# An antibody Fv against a bacterial secreted protein

The target is a secreted protein from bacteria.

Target sequence: MLVTLVAMLCNGQLCMEKVVTNSEMSGITMTSCAVSAQIGIADWMSKGPYHEWRLQSYKCVAGTYVPKTHA

Starting heavy and light chains, each numbered sequentially: VH: QVQLQESGPGLVKPSETLSLTCSVSGGSVSSYRLTWIRQPPGKGLEWVGYINKDGRTFYNPSLKSRITISVAPSKNHFSLELTSMTAADTAVYYCARGTEKEPRTLVYWGQGTLVTVSS VL: DIVMTQSPVSLPVTPGEPASISCNSSQSLEDDDLGNFLDWYLQKPGQSPKLMIYLVSKRAFGVPDRFSGSGSGTDFTLKISRVEAEDVGVYYCMQSLYLPPTFGPGTRVDIK

Predicted starting complex, target first:
Amino acid sequence: MLVTLVAMLCNGQLCMEKVVTNSEMSGITMTSCAVSAQIGIADWMSKGPYHEWRLQSYKCVAGTYVPKTHA
Amino acid sequence: QVQLQESGPGLVKPSETLSLTCSVSGGSVSSYRLTWIRQPPGKGLEWVGYINKDGRTFYNPSLKSRITISVAPSKNHFSLELTSMTAADTAVYYCARGTEKEPRTLVYWGQGTLVTVSS
Amino acid sequence: DIVMTQSPVSLPVTPGEPASISCNSSQSLEDDDLGNFLDWYLQKPGQSPKLMIYLVSKRAFGVPDRFSGSGSGTDFTLKISRVEAEDVGVYYCMQSLYLPPTFGPGTRVDIK
Repeated sequence: MLVTLVAMLCNGQLCMEKVVTNSEMSGITMTSCAVSAQIGIADWMSKGPYHEWRLQSYKCVAGTYVPKTHA
Repeated sequence: QVQLQESGPGLVKPSETLSLTCSVSGGSVSSYRLTWIRQPPGKGLEWVGYINKDGRTFYNPSLKSRITISVAPSKNHFSLELTSMTAADTAVYYCARGTEKEPRTLVYWGQGTLVTVSS
Repeated sequence: DIVMTQSPVSLPVTPGEPASISCNSSQSLEDDDLGNFLDWYLQKPGQSPKLMIYLVSKRAFGVPDRFSGSGSGTDFTLKISRVEAEDVGVYYCMQSLYLPPTFGPGTRVDIK
């Protein structure tokens, strides 16, 4: 089953969703996503384009997830 | 016209701390990303780190335990400290600043200052 | 770290002739929301680097229109339509999408 880790990231008032990883890319399961998401997101953010952004929230979802676009 | 000028010692002994200051004129340090870049003699460019408009610092992982970047807005300066210097740290050190719209792009550069690590 | 490569290492040119420099990244420099962060710098002998092109293709202030940039993903090109003597120096590409920002190794442009 595909599992997708989605982060809500904010920079000031601007917020957007980004797919951090999924089970095909990293082998996460729904359980490992629920337990370890914050550590995985912190590592992903420290090296990625969003390293100055703030993690507002996250979710683990079953299946493919299309990130919501803002304005 | 924005101008940046590095200042500090040209010679540092092994194991000592390098301290460099970048003076900004014709513009401000406030509200901008402030960056340090270095270039060993005859070699390419290496990003050292930056401090963002909110005072958060981001350092090259290869150096990060040794780096401190800070800003003194009242003097319109920002600074680099690099501890435990070795011969591998001999380089020309540049300060640079972006723009508000394009903080990642190094629009303004200082002239560079050579720092030699010598026993 | 994102590895940047450049070719050629050295580019001897005849004034008035075109020149082309390639830059490649070890992974894509595109982000759907942030854009494409590939810049080009020229370092003339004895000088600090100078921004020439940013965001792949935008010319910096004061840069002549004989300079152009193009590319996407992992492959980028800087072109000079007619090289002039003042264009001599080392050209570096830089990516600033991922941390740490990284530079290519440089392409030295000389008059032959």

All structures and binding outcomes here are predictions from a modelled interface, not measurements.

## Contacts along the target's K47–E52 stretch

Round 1 combines heavy R33P, N52D and F58W with light L34P. Heavy R33 forms a salt bridge with target E52, heavy N52 hydrogen-bonds to it, and heavy F58 rests against target H51 and E52. Light L34 covers target P49 and Y50. With these replacements, the parent is predicted to remain much the better binder. The variant has no reliable pose, but trading a positive neighbour of target E52 for a negative one probably hurts.

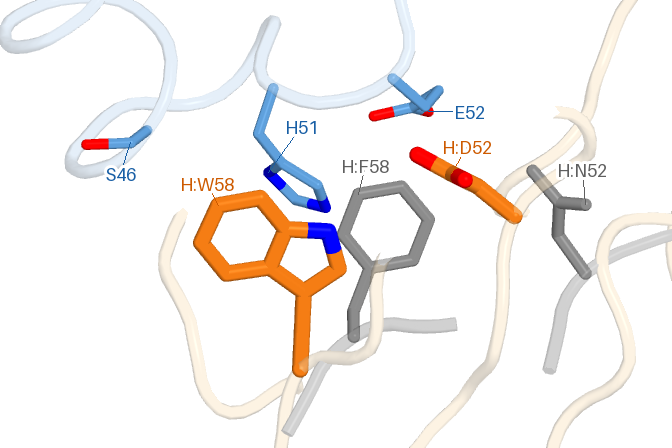
Heavy F58W and N52D near target H51 and E52, with old side chains gray, new ones orange and target residues blue, as in all close-ups. Dashes in these pictures mark polar contacts in a single prediction; the description keeps to bonds found in a majority of the models.

Round 2 examines light D33V and L99G. Light D33 touches target M16 and pairs with target K18, while light L99 contacts target H51 and shares a backbone hydrogen bond with target K47. Predicted binding is diminished. The valine still touches M16 and light D32 takes over the salt bridge, but the glycine makes only a backbone bond to H51. Heavy Y50 and F58 also lose contacts with that histidine, suggesting a less well seated loop.

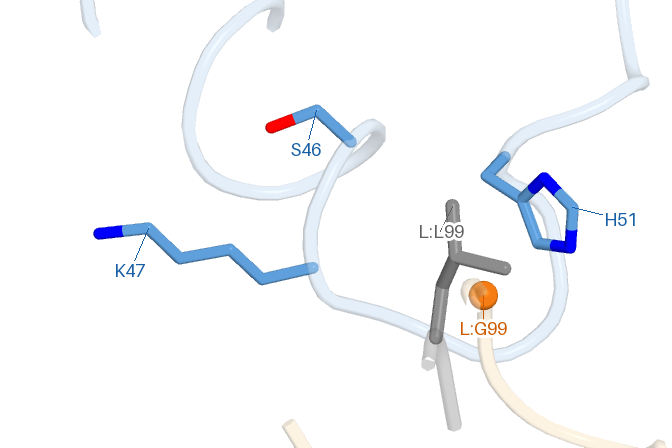
Light L99G beside target K47 and H51.

Round 3 pairs heavy N52D, at a hydrogen bond to target E52, with light L99Q, where leucine lies against target K47 and H51. The complex is expected to hold less tightly than the parent's. Its geometry is uncertain, though aspartate would lack asparagine's donor group and could repel the glutamate.

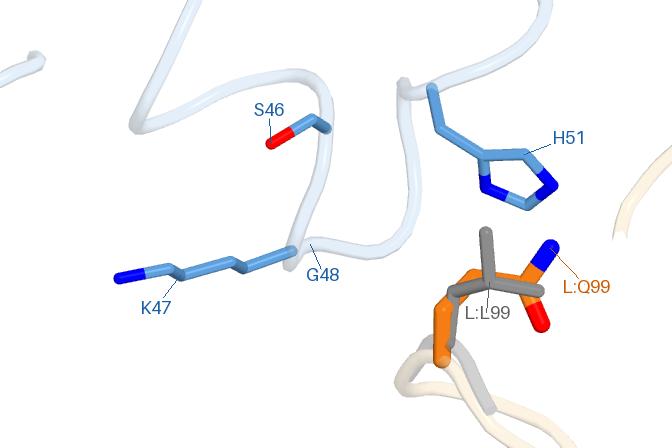
Light L99Q near target K47, G48 and H51.

Round 4 makes heavy R56T, heavy R104M and light D33L. The arginines hydrogen-bond to the backbone of target E52 and P49 respectively, and the aspartate pairs with target K18. Judged against the parent, the modelled hold is far looser. No dependable pose emerges, and any of these polar contacts could be the one missed.

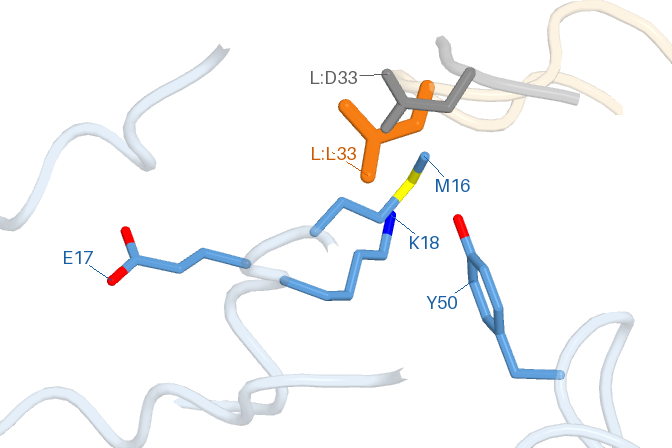
Light D33L near target M16, K18 and Y50.

Round 5 changes only those two arginines, the partners of the target backbone, through heavy R56G and R104S. This is a large predicted loss for binding. The variant cannot be placed with confidence, but both new residues are probably too short to reach the same backbone atoms.

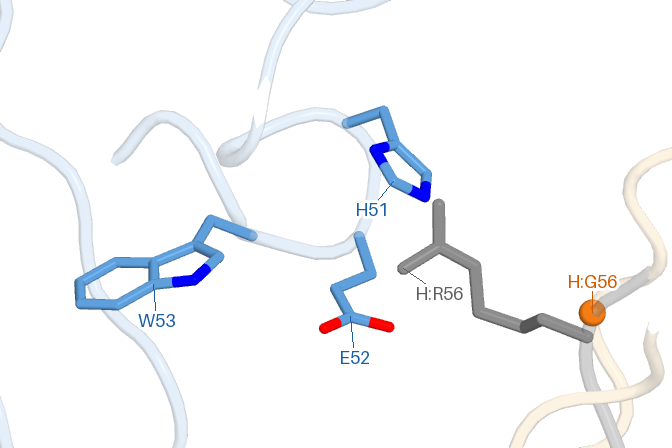
Heavy R56G near target H51, E52 and W53.

Round 6 tries heavy F58H and light D31V. The phenylalanine sits against target H51 and E52, and the aspartate both pairs with target K18 and hydrogen-bonds to target Y50. If these go in, the parent should be the better binder by far. The pose is unresolved, though valine can make neither of the aspartate's polar interactions.

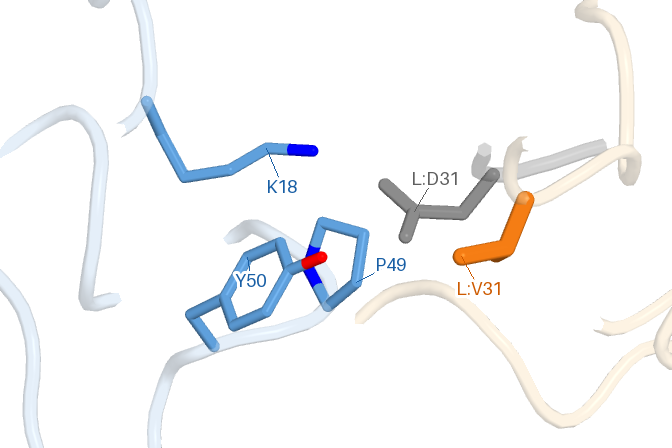
Light D31V near target K18, P49 and Y50, with the variant laid onto the parent's pose.

Round 7 tests heavy N52I and F58D, both at residues touching target E52. Computed binding is sharply diminished. With no trustworthy pose, the likely reasons are chemical: isoleucine cannot donate a hydrogen bond, and aspartate puts like charge beside the glutamate.

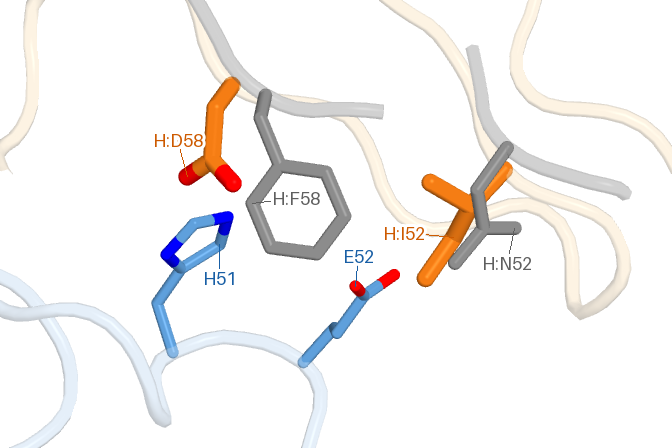
Heavy F58D and N52I beside target H51 and E52.

## The P49 contact and the interface rim

Round 8 introduces heavy D54S, heavy E102N and light L97F. Neither heavy residue touches the target steadily, while the leucine meets target P49. The complex is predicted to bind more tightly, and this variant becomes the parent. The phenylalanine keeps the P49 contact, although light Y98 loses it and light L99 stops packing against target K47. Aromatic rings often sit well on proline, but removing two negative charges may also help.

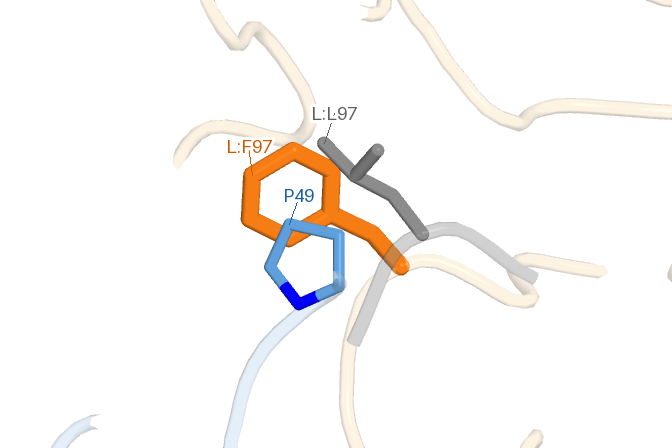
Light L97F against target P49.

Round 9 brings heavy R33S together with light D31N, L34F and F97V. The first two old residues form salt bridges with target E52 and K18 respectively, and the others touch target P49. Against the parent, the expected hold is much looser. No credible pose is found. Neutralizing both charge pairs while reshaping the proline's surroundings may be too much at once.

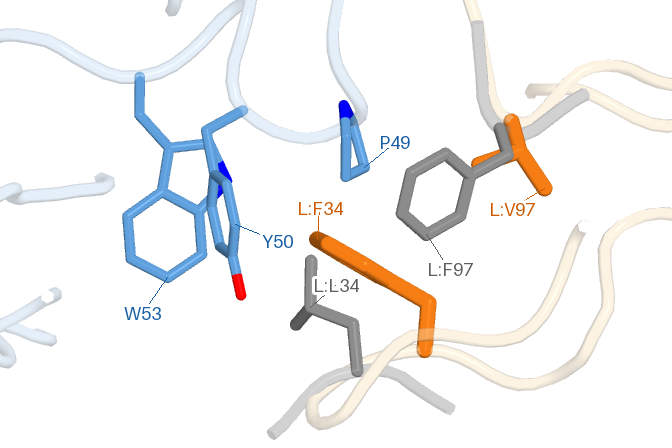
Light L34F and F97V near target P49, Y50 and W53.

Round 10 makes heavy R33L, at the salt bridge to target E52, and light D32E, where aspartate only grazes target K18. The pair is a predicted loss for binding. The longer glutamate hydrogen-bonds to target H70, but the leucine finds no steady partner and heavy Y50 lets go of target E52. The new peripheral bond apparently cannot repay the weakened grip on that residue.

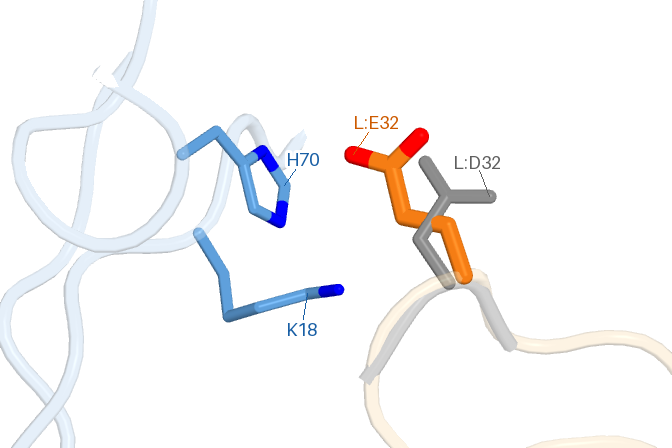
Light D32E with target K18 and H70.

## The light loops facing K18, K47 and P49

Round 11 combines heavy L106F and V107S with light Y98Q and P101Y. Of the old residues, only light Y98 has a steady contact, with target G48. With these replacements, the parent is predicted to be outperformed, so all four are carried forward. Light Q98 hydrogen-bonds to the backbone of target K47 as light L99 gives up its own bond there, and light Y101 reaches target H51. Light D31 gains contact with target P49, and light F97 with target G48. A closer fit around this loop is plausible, though the heavy replacements may contribute indirectly.

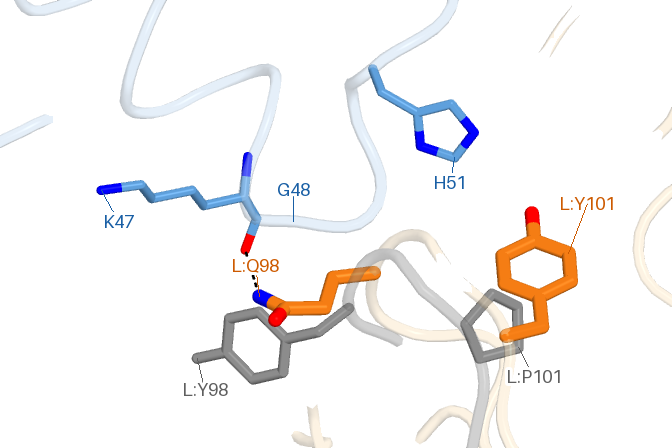
Light Y98Q and P101Y near target K47, G48 and H51.

Round 12 examines light D33N with the reversions light F97L and Q98Y. The old residues respectively pair with target K18, cover target G48 and P49, and bond to the target K47 backbone. Modelled binding is diminished. Asparagine reduces the salt bridge to a hydrogen bond, leucine misses G48, and tyrosine moves to G48 and P49. Light L99 regains its backbone bond, which evidently does not compensate.

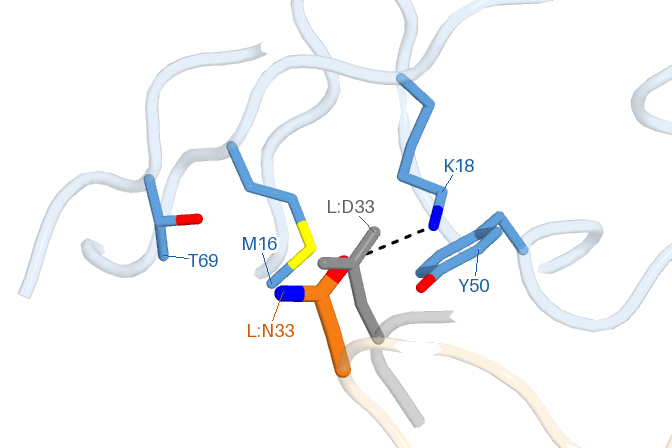
Light D33N near target M16, K18 and Y50.

Round 13 repeats light F97L and Q98Y, at the contacts with target K47 through P49, alongside heavy N102R and F106L, where neither old residue has a steady partner. The complex is predicted to bind less tightly than the parent's. The new heavy residues also stay clear, while light D31 and F37 lose target P49 and light Y101 loses target H51. The same losses occur in round 12, pointing to the shared reversions.

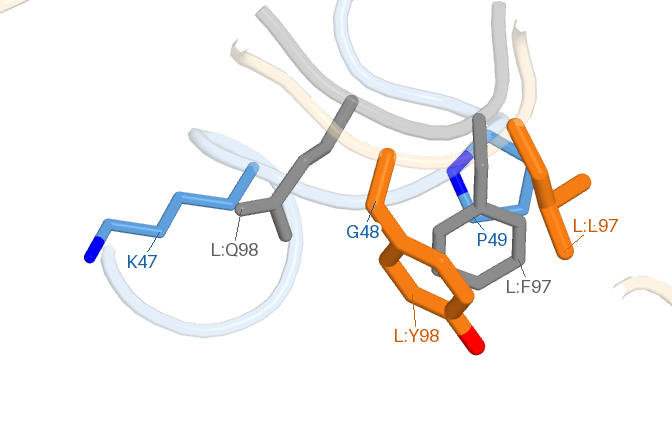
Light F97L and Q98Y beside target K47, G48 and P49.

Round 14 tries heavy E100K, which lacks steady target contact, and light F37L, where the ring touches target P49. Judged against the parent, the computed hold is firmer, and this variant becomes the parent. The leucine keeps the proline contact, the lysine gains no steady partner, and light Y101 eases away from target H51. These contacts do not explain the gain.

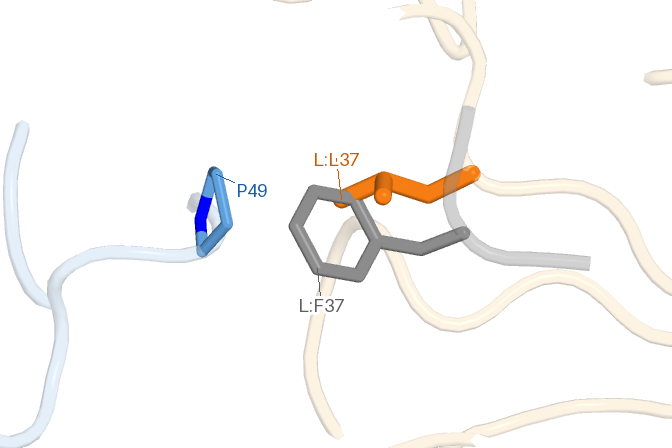
Light F37L against target P49.

Round 15 tests light D33N and F97L by themselves, at the salt bridge to target K18 and the cover over target G48 and P49. They are a predicted loss for binding. The salt bridge again becomes a hydrogen bond, and leucine touches only P49. Light D31 and L37 leave the proline, and light Q98 loses its bond to target K47. The ring may organize these neighbours, although the lost charge could also be responsible.

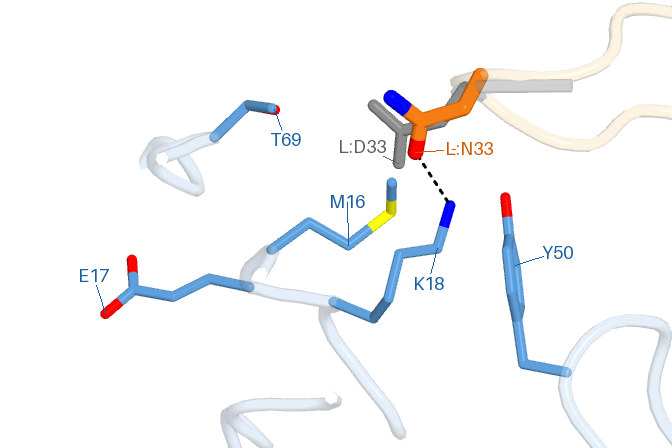
Light D33N near target M16, K18 and Y50.

Round 16 makes heavy R56G and light D31Q. The arginine now only brushes target H51 and E52, while the aspartate engages target K18, P49 and Y50. If both go ahead, the parent is expected to stay far ahead. Glutamine keeps the packing but loses the salt bridge and hydrogen bond, though light D32 and D33 pick up similar ones. Heavy N52 also loses its bond to target E52, so both sides of the interface may suffer.

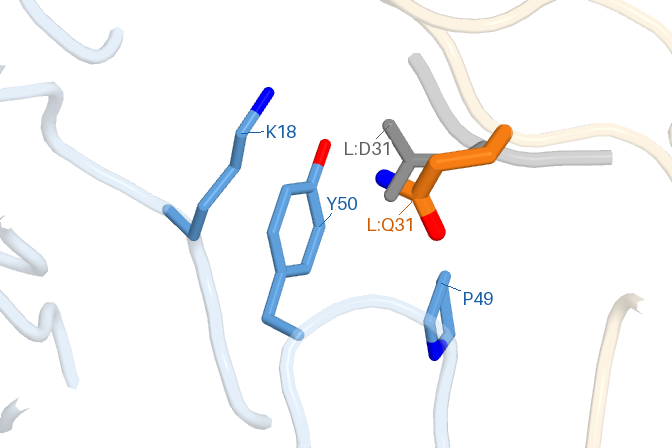
Light D31Q beside target K18, P49 and Y50.

Round 17 examines light L99K and Y101D. The leucine rests on target H51, which the tyrosine only skims. Predicted binding is greatly diminished. The lysine still touches H51 and makes a backbone bond to target K47, but the aspartate has no steady partner. Light D31, F97 and Q98 each lose a target contact, suggesting that the charged residues disturb the loop's fit.

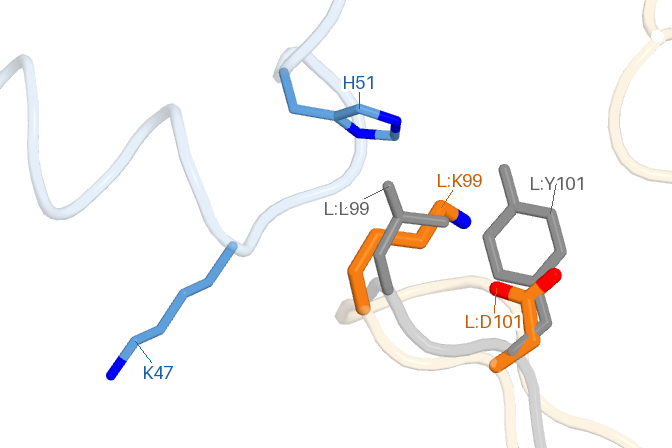
Light L99K and Y101D near target K47 and H51.

## The assembled interface

The best design comes from round 14 and carries the replacements of rounds 8, 11 and 14. It is predicted to bind far better than the starting design, with moderate confidence in the modelled interface.

Final sequences: VH: QVQLQESGPGLVKPSETLSLTCSVSGGSVSSYRLTWIRQPPGKGLEWVGYINKSGRTFYNPSLKSRITISVAPSKNHFSLELTSMTAADTAVYYCARGTKKNPRTFSYWGQGTLVTVSS VL: DIVMTQSPVSLPVTPGEPASISCNSSQSLEDDDLGNLLDWYLQKPGQSPKLMIYLVSKRAFGVPDRFSGSGSGTDFTLKISRVEAEDVGVYYCMQSFQLPYTFGPGTRVDIK

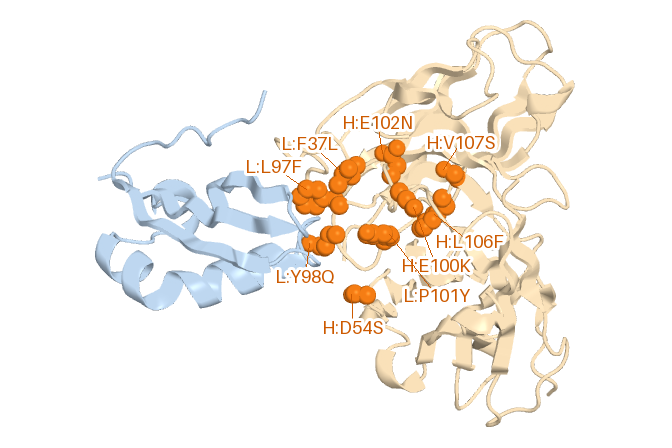
The final complex, with the target pale blue, the binder pale orange and side chains that differ from the start as orange spheres.

## What the target wants

The predictions favor complementary charges on both sides of the site. Target E52 takes a positive residue at heavy 33 and hydrogen-bond donors at heavy Y50 and N52, with the heavy F58 ring alongside. Target K18 takes aspartates at light 31 and 33, the first also bonding to target Y50.

Between them, the models favor nonpolar cover for target P49 from light L34, L37 and F97, a glutamine at light 98 for the target K47 backbone, and a leucine at light 99 against target H51.

They disfavor neutralizing the salt bridges, placing acids beside target E52, shortening heavy R56 and R104 together, shrinking light F97, or making light L99 tiny or polar. Every round changes several residues, so these preferences are inferred from combinations.